Student: The target is a flavin reductase like domain-containing protein from Chloroflexota, with this sequence: MNADLFRSAWGNFATGVSLVTTTEQDGSVHGMTANGIASISLDPMLSMVSVAHNANSYSIIKNTGRFGINILTDQQRAIGEFYAKSNNEGENSPEAFFRLTENGTPFLEGSLSSIDCRVVSTHVEGDHTLFIGAVESIELGDGEPLLFFQGKWKTF
The binder is an 89-residue minibinder, which starts as: GEEEKAEEKAKRIEEIKKKVIEQAWDAVKGLDPEEVDDIKLLIAIYDAVPEEAKDQKDFTNDTPQKIVREAFREVKRRRDKLREKARRR

The two are predicted to dock like this:
């Protein structure tokens, strides 16, 4: 059993793509491209993001205690590519612009939907932590989704 | 040349930053400074960033974030000064 086989099996599960966001102490937005997200509960409304312990985002989200889930449109592939890189220091981010919710959570302008979450529990699972977030606000947008399938970006 | 273009861009960024600072400050300066936390300052700052700062042809995508960080430092300084005055009275 090897990691390549595991990744191939999961790659057959086509997903949307999200940008997970949080606001750092200096007012900057931290972003992480992710498809390891889930709707967890309706009552209370809970969402989840799975974050690798070796990702910069792990300590940042743990420290802020808050994250946004921003579902990307098919026009936002460049945003997905940029924030998927572990080292993008000094690179021009594509047209990713943000506004903050009343709770200080960054919402990506032009997203298909955005969900404002407060971390209420964490669960360490192997080399990842599951962050469980209570949903505090939601914004819906328009468009078609960006997709990910077999390690490739797709659109309808 | 390139030095003149860089100088003109830097001057333009400084003008935008000044406008962001004043617009964000105008949105909050009439409120009780003890009730204006860092999140309220940041919301006002992000709302004040103009579309011209987002133009990829003139600026980088890092330009709005740089403006936000610098504006945040200044409006926080102003709020803290008002908090100090209010606490003395």
């Amino acid at each position: 059993m090897n990691a390549d086989l595991f990744r191939s099996a999961w790659g057959n599960f086509a997903t949307g793509v999200s940008l997970v966001t949080t606001t750092e102490q200096d007012g900057s937005v931290h972003g992480m491209t992710a498809n390891g997200i889930a709707s967890i509960s309706l009552d209370p409304m809970l969402s989840m993001v799975s974050v690798a312990h070796n990702a910069n985002s792990y300590s940042i989200i743990k420290n802020t205690g808050r994250f946004g889930i921003n579902i990307l449109t098919d026009q936002q592939r460049a945003i997905g590519e940029f924030y998927a890189k572990s080292n993008n220091e000094g690179e021009n981010s594509p047209e990713a612009f943000f506004r903050l919710t009343e709770n200080g959570t960054p919402f990506l302008e032009g997203s298909l939907s955005s969900i404002d979450c407060r971390v209420v529990s964490t669960h360490v699972e192997g080399d990842h932590t599951l962050f469980i977030g209570a949903v505090e606000s939601i914004e819906l947008g328009d468009g078609e989704p960006l997709l990910f399938f077999q390690g490739k970006w797709k659109t309808f | 040349g390139e030095e003149e273009k860089a100088e003109e861009k830097a001057k333009r960024i400084e003008e935008i930053k000044k406008k962001v600072i004043e617009q964000a400050w105008d949105a909050v300066k009439g409120l009780d400074p003890e009730e204006v936390d860092d999140i309220k300052l940041l919301i006002a700052i992000y709302d004040a960033v103009p579309e011209e700062a987002k133009d990829q042809k003139d600026f980088t995508n890092d330009t709005p974030q740089k403006i936000v960080r610098e504006a945040f430092r200044e409006v926080k300084r102003r709020r803290d000064k008002l908090r100090e005055k209010a606490r003395r009275r």

Tutor: Every structure and every effect discussed here is computed by a structure prediction model, and no experiment has confirmed any of it.

Student: The first substitution is Y46A. Y46 sits on the binder's helix 2, where its side chain hydrogen-bonds to the backbone of the target's G27 and rests against the target's V29 and L100. Can Y46A be regarded as beneficial for predicted engagement of the target?

Tutor: No, it is predicted to be detrimental, and the loss is large. The working design stays as it is. The model finds no placement for A46 that it trusts, so there are no new contacts to read. A likely reason is that alanine has neither the aromatic ring nor the hydroxyl of tyrosine.

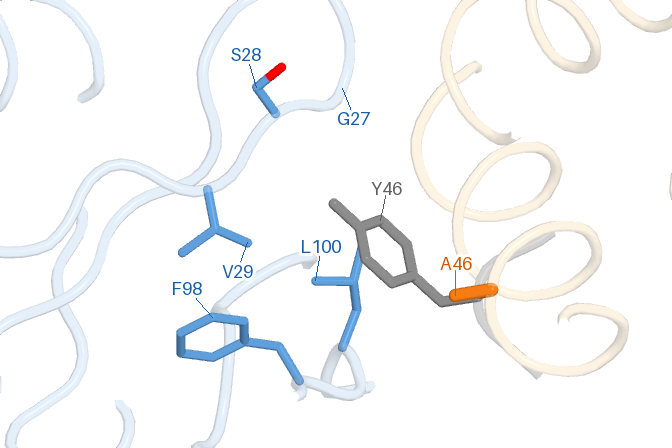
Y46A, with the old side chain in gray, the new one in orange and the target's G27, S28, V29, F98 and L100 in blue; the variant is laid onto the earlier design's pose. These views use one predicted model apiece and draw its polar contacts as dashes; some don't hold up in repeat predictions, and the text doesn't count them.

Student: Next comes I43L+K54L+Q56F. On helix 2, I43 touches the target's E102. In the loop that follows, K54 lies against F97 and forms a salt bridge with E109, while Q56 touches E95. Predicted gain, loss or no change?

Tutor: Loss, and a large one, so the working design is unchanged. L43 keeps E102 and adds L100, and L54 keeps F97, but F56 has no lasting contact. Elsewhere on the binder, N61 loses its bond to the backbone of S93 and P64 comes away from F97. Uncharged leucine cannot pair with E109, which probably hurts, though three substitutions arrive together and none can be blamed alone.

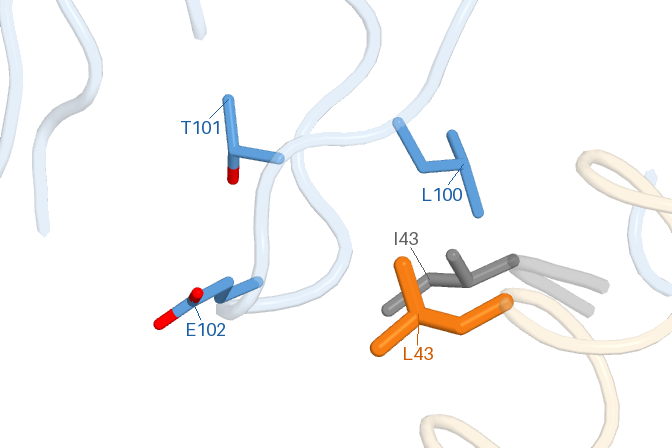
I43L, shown with the target's L100, T101 and E102.

Student: Assume L42N+I43A+F72L were introduced. L42 touches the target's G27 from helix 2, I43 touches E102, and F72 on helix 3 touches D26. Is binding to the target predicted to drop?

Tutor: Yes, it's predicted to drop by a wide margin, and the substitutions are not kept. None of the three new residues gets a reliable position. Asparagine is polar and alanine is small, so helix 2 probably gives up too much nonpolar surface, but the round cannot separate the three effects.

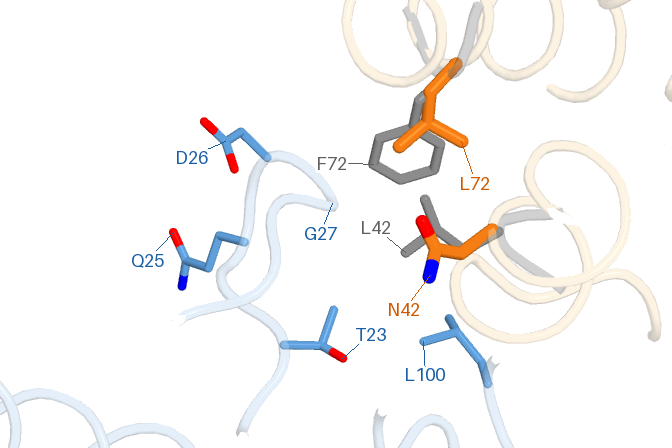
L42N and F72L, shown with the target's T23, Q25, D26, G27 and L100; the variant is laid onto the earlier design's pose.

Student: Then R69T by itself. R69, on helix 3, touches the target's D26. Can this substitution be regarded as beneficial for predicted engagement?

Tutor: No, it is predicted to be inconsequential, and the working design keeps R69. T69 still touches D26 and also meets S28, while the binder's Y46 now reaches F98. Threonine is small and polar, which seems acceptable beside these two polar residues even without arginine's charge.

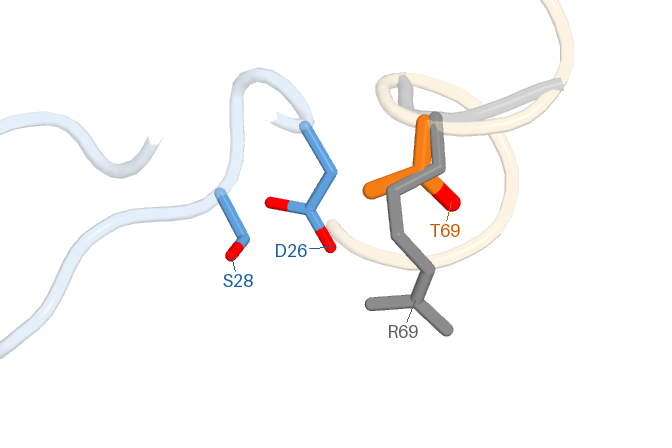
R69T, shown with the target's D26 and S28.

Student: Now F59M+N61A. F59, in the loop before helix 3, has no steady contact with the target. N61, at the start of that helix, touches S93 and P94, and its side chain hydrogen-bonds to the backbone of both. Predicted gain, loss or no change?

Tutor: Gain, a plain one, so both substitutions enter the working design. M59 still has no steady contact. A61 goes on touching S93 and P94 but without the side-chain bonds, and Y46 now reaches F98. The contacts don't explain why losing those bonds should come with a gain, and the two changes are not tested apart.

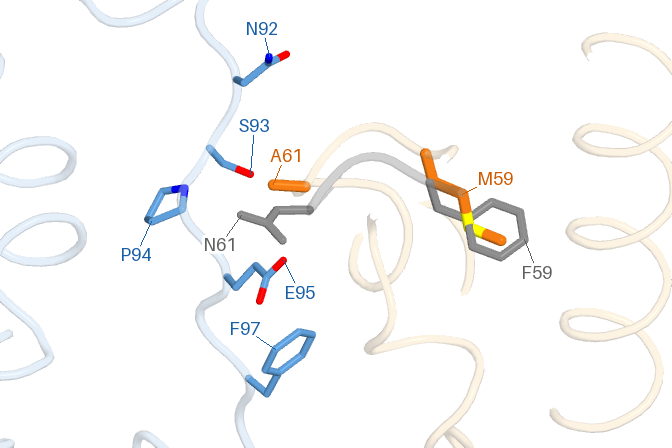
N61A and F59M, shown with the target's N92, S93, P94, E95 and F97.

Student: Back to position 69. In the working design R69 touches both D26 and S28 of the target. Assume R69F were introduced. Is binding predicted to drop?

Tutor: Yes, predicted to drop, and far. R69 stays. The model cannot settle F69 anywhere with confidence. Phenylalanine is large and nonpolar, probably a poor neighbor for charged D26, whereas small, polar threonine holds level here.

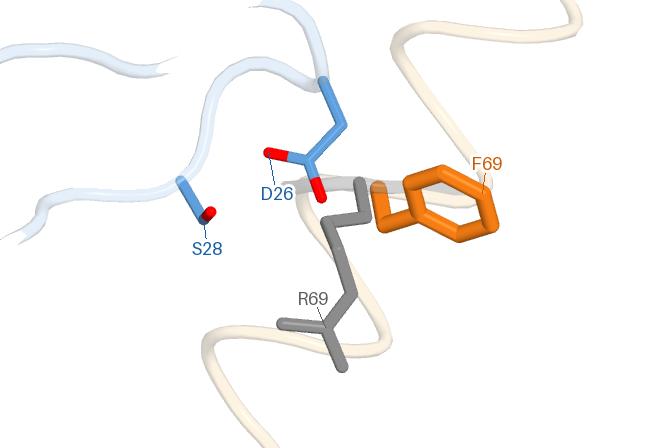
R69F, shown with the target's D26 and S28; the variant is laid onto the earlier design's pose.

Student: The next round is Y46K+K54Y+A61F. Y46 bonds to the backbone of G27 and lies against V29, F98 and L100. K54 touches F97 and pairs with E109, and A61 touches S93 and P94. Can the set be regarded as beneficial for predicted engagement?

Tutor: No, it is predicted to be strongly detrimental, and the working design stands. No new residue has a dependable placement. Charged lysine is probably a bad match for V29, F98 and L100, although the other two substitutions may contribute to the loss.

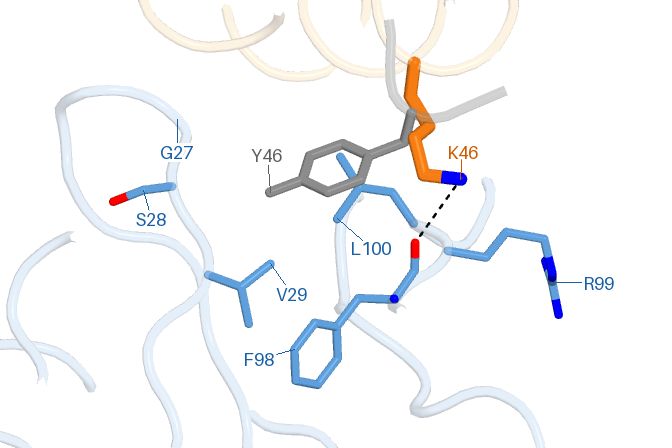
Y46K, shown with the target's G27, S28, V29, F98, R99 and L100.

Student: P50Y is a single substitution on helix 2, where P50 has no steady contact with the target. Predicted gain, loss or no change?

Tutor: Gain, again a plain one, and Y50 joins the working design. It touches the target's F97 and E109. Around it, I39 meets G104, A53 meets F97, and Y46 adds a bond to the backbone of V29. There is a price: K54 gives up both F97 and its salt bridge with E109, and A61 leaves P94. Since P50Y comes alone, the gain is its own, probably helped by an aromatic ring against F97.

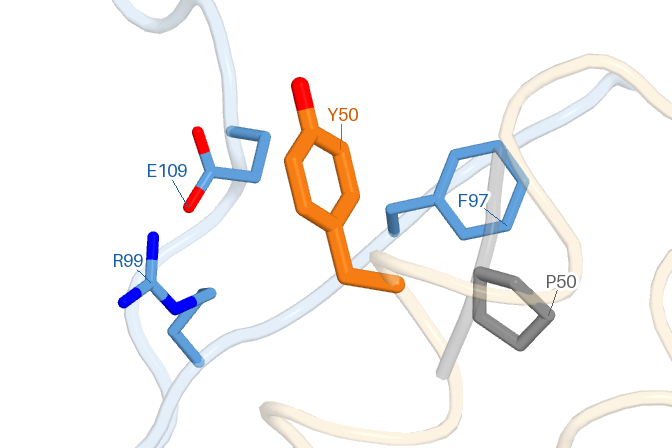
P50Y, shown with the target's F97, R99 and E109; the old binder is laid onto the new pose.

Student: Assume L42N+Y46K+A61E were introduced. L42 touches G27. Y46 bonds to the backbone of G27 and V29 and touches V29, F98 and L100. A61 uses its own backbone to hydrogen-bond to S93. Is binding predicted to drop?

Tutor: Yes, predicted to drop by a large amount, so nothing is carried forward. All three new residues lack a trustworthy position. The likely reason is that polar asparagine and charged lysine replace the leucine and tyrosine that face a largely nonpolar patch, but the share of each is unknown.

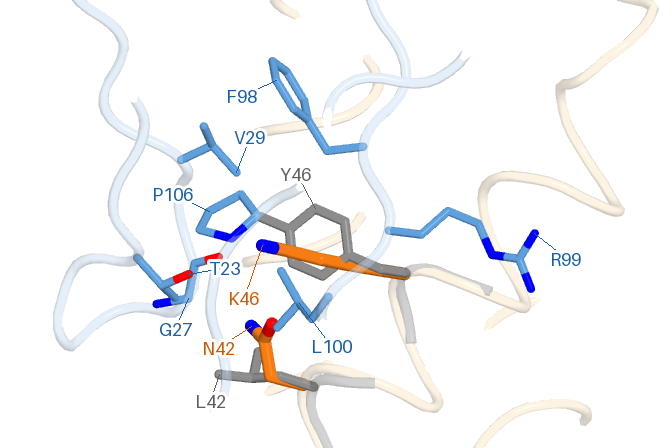
Y46K and L42N, shown with the target's T23, G27, V29, F98, R99, L100 and P106; the variant is laid onto the earlier design's pose.

Student: Next is D62E+R69Y, both on helix 3. D62 only grazes the target's S93, while R69 touches D26 and hydrogen-bonds to S28. Can this pair be regarded as beneficial for predicted engagement?

Tutor: No, it is predicted to be detrimental, plainly though not drastically, and the working design remains. E62 has no steady contact, and Y69 just skims D26 without the bond to S28. I39 also loses G104, and V68 loses G27. Tyrosine has no positive charge to offer D26, a probable factor, with D62E as a possible second.

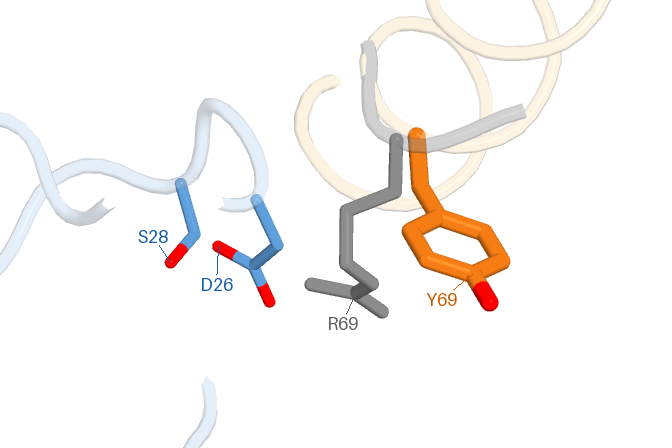
R69Y, shown with the target's D26 and S28.

Student: What about R69Q+F72M? R69 has the contacts just described, and F72 touches D26 and G27. Predicted gain, loss or no change?

Tutor: Loss, a plain one, and neither is kept. Q69 hydrogen-bonds to D26 but no longer reaches S28, and M72 has no steady contact. Y46 gains a contact with G27 but loses its bond to the backbone of V29, and I39 leaves G104. Methionine lacks phenylalanine's flat ring, which may be why position 72 lets go, yet the pair can't be split.

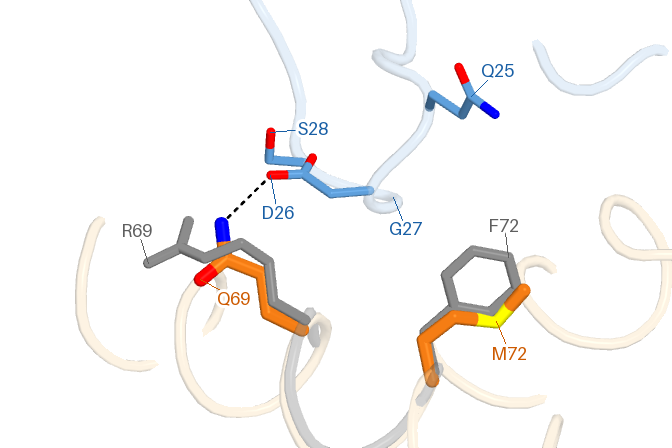
R69Q and F72M, shown with the target's Q25, D26, G27 and S28.

Student: Assume A53F+A61D+F72Y were introduced. A53 touches F97, A61 bonds to S93 through its backbone, and F72 touches D26 and G27. Is binding predicted to drop?

Tutor: No, predicted to stay level, so the working design is left alone. All three positions keep their contacts, Y46 adds G27, and T60 gains a backbone-to-backbone bond with S93. Tyrosine keeps the aromatic ring at 72, which probably helps that position hold.

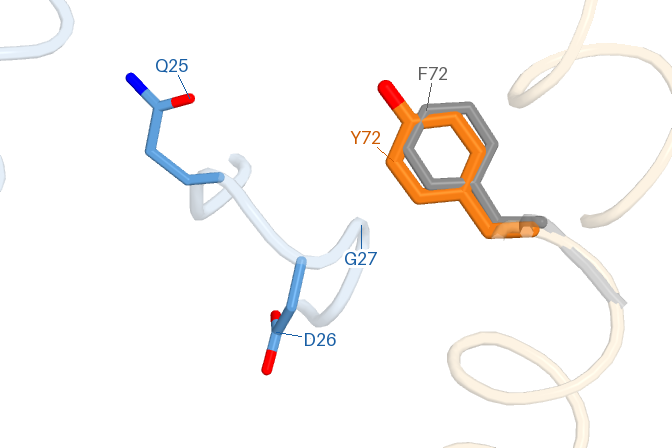
F72Y, shown with the target's Q25, D26 and G27.

Student: Then L42F+Y46P+A53V, all on helix 2. L42 touches G27, Y46 has its backbone bonds to G27 and V29 and its contacts with V29, F98 and L100, and A53 touches F97. Can the set be regarded as beneficial for predicted engagement?

Tutor: No, it is predicted to be detrimental by a large margin, and the working design is kept. The model places none of the new residues reliably. Proline tends to disrupt a helix and has no hydroxyl, so Y46P is a likely contributor, though not a proven sole cause.

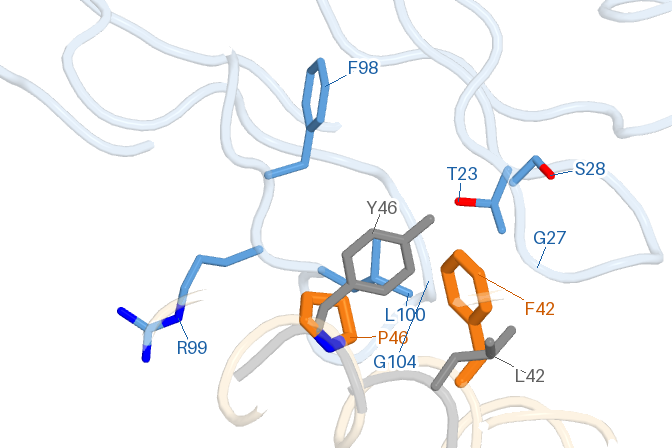
Y46P and L42F, shown with the target's T23, G27, S28, F98, R99, L100 and G104; the variant is laid onto the earlier design's pose.

Student: Next, L42W+A61Y+R69Y. L42 touches G27, A61 has its backbone bond to S93, and R69 touches D26 and bonds to S28. Predicted gain, loss or no change?

Tutor: Loss, a large one, and the working design doesn't move. W42 touches T23, Q25, D26 and G27, and Y61 touches P94, but Y69 has no steady contact. I39 loses G104, V68 loses G27 and F72 loses D26. Tryptophan's bulk may be displacing its neighbors, so new contacts at one position don't guarantee a better whole.

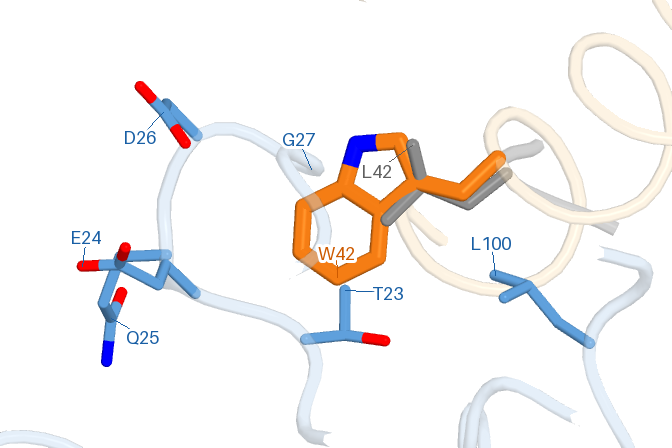
L42W, shown with the target's T23, E24, Q25, D26, G27 and L100.

Student: Assume D55G+D62S+T63I were introduced. D55, in the loop after helix 2, and T63, on helix 3, have no steady contact with the target, and D62 only brushes S93. Is binding predicted to drop?

Tutor: No, it's predicted to rise, plainly, and all three enter the working design. G55 and I63 still have no steady contact, and S62 brushes S93 as before. The contacts offer no explanation, and nothing shows which substitution matters.

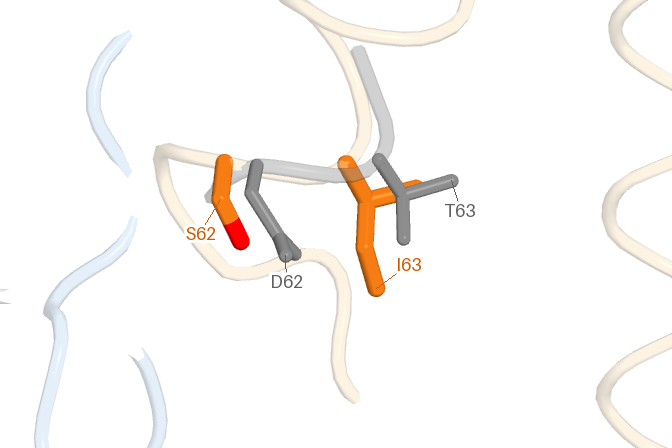
D62S and T63I, with no target residue close enough to be drawn.

Student: Now Y46L+A61I. Y46 keeps its bonds to the backbone of G27 and V29 and its contacts with V29, F98 and L100. A61 has backbone bonds to S93 and P94. Can the pair be regarded as beneficial for predicted engagement?

Tutor: No, it is predicted to be detrimental, with a large loss, and the working design stays. L46 touches only L100, I61 has no steady contact, and the whole binder shifts on the target. Leucine is nonpolar but has no hydroxyl to hydrogen-bond with, a likely part of the loss.

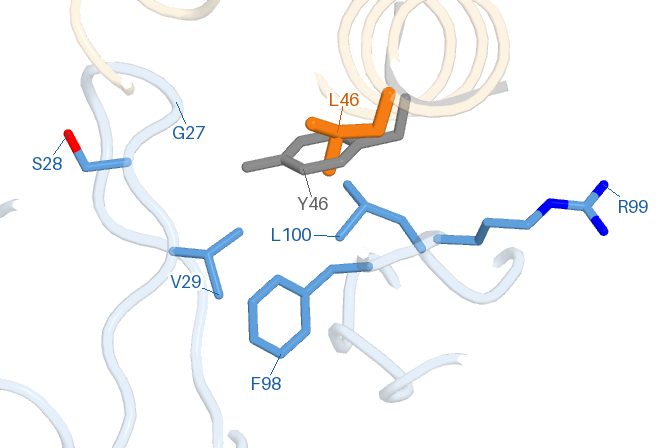
Y46L, shown with the target's G27, S28, V29, F98, R99 and L100.

Student: Which design is the best overall, then?

Tutor: The one carrying F59M, N61A, P50Y, D55G, D62S and T63I, predicted to be far better than the start: GEEEKAEEKAKRIEEIKKKVIEQAWDAVKGLDPEEVDDIKLLIAIYDAVYEEAKGQKDMTASIPQKIVREAFREVKRRRDKLREKARRR

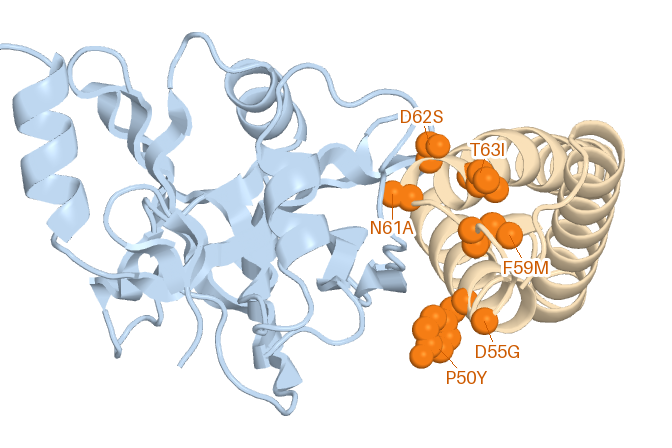
The whole final complex, with the target in pale blue, the binder in pale orange and the side chains that differ from the start as orange spheres.

Student: What does this target want from a binder?

Tutor: The predictions favor a tyrosine at 46 above all, with a ring for V29, F98 and L100 and a hydroxyl for the backbone of G27 and V29. Alanine alone costs a great deal there, and lysine, proline and leucine each appear in sets that fall just as far. Tyrosine at 50 is the clearest improvement, lying against F97, R99 and E109.

Student: And the other positions?

Tutor: Leucine at 42, over G27, looks best left alone, since asparagine, phenylalanine and tryptophan all come in losing sets, though never singly. Near D26 and S28, position 69 favors arginine or threonine and should avoid phenylalanine; tyrosine and glutamine look doubtful. Position 72 favors an aromatic residue, phenylalanine or tyrosine. At 61, alanine does well and aspartate is tolerated in company, while larger side chains appear only in losing sets. The gains that come with changes at 55, 59, 62 and 63 remain unexplained, so they teach no contact rule. Whether the design really binds is still unknown.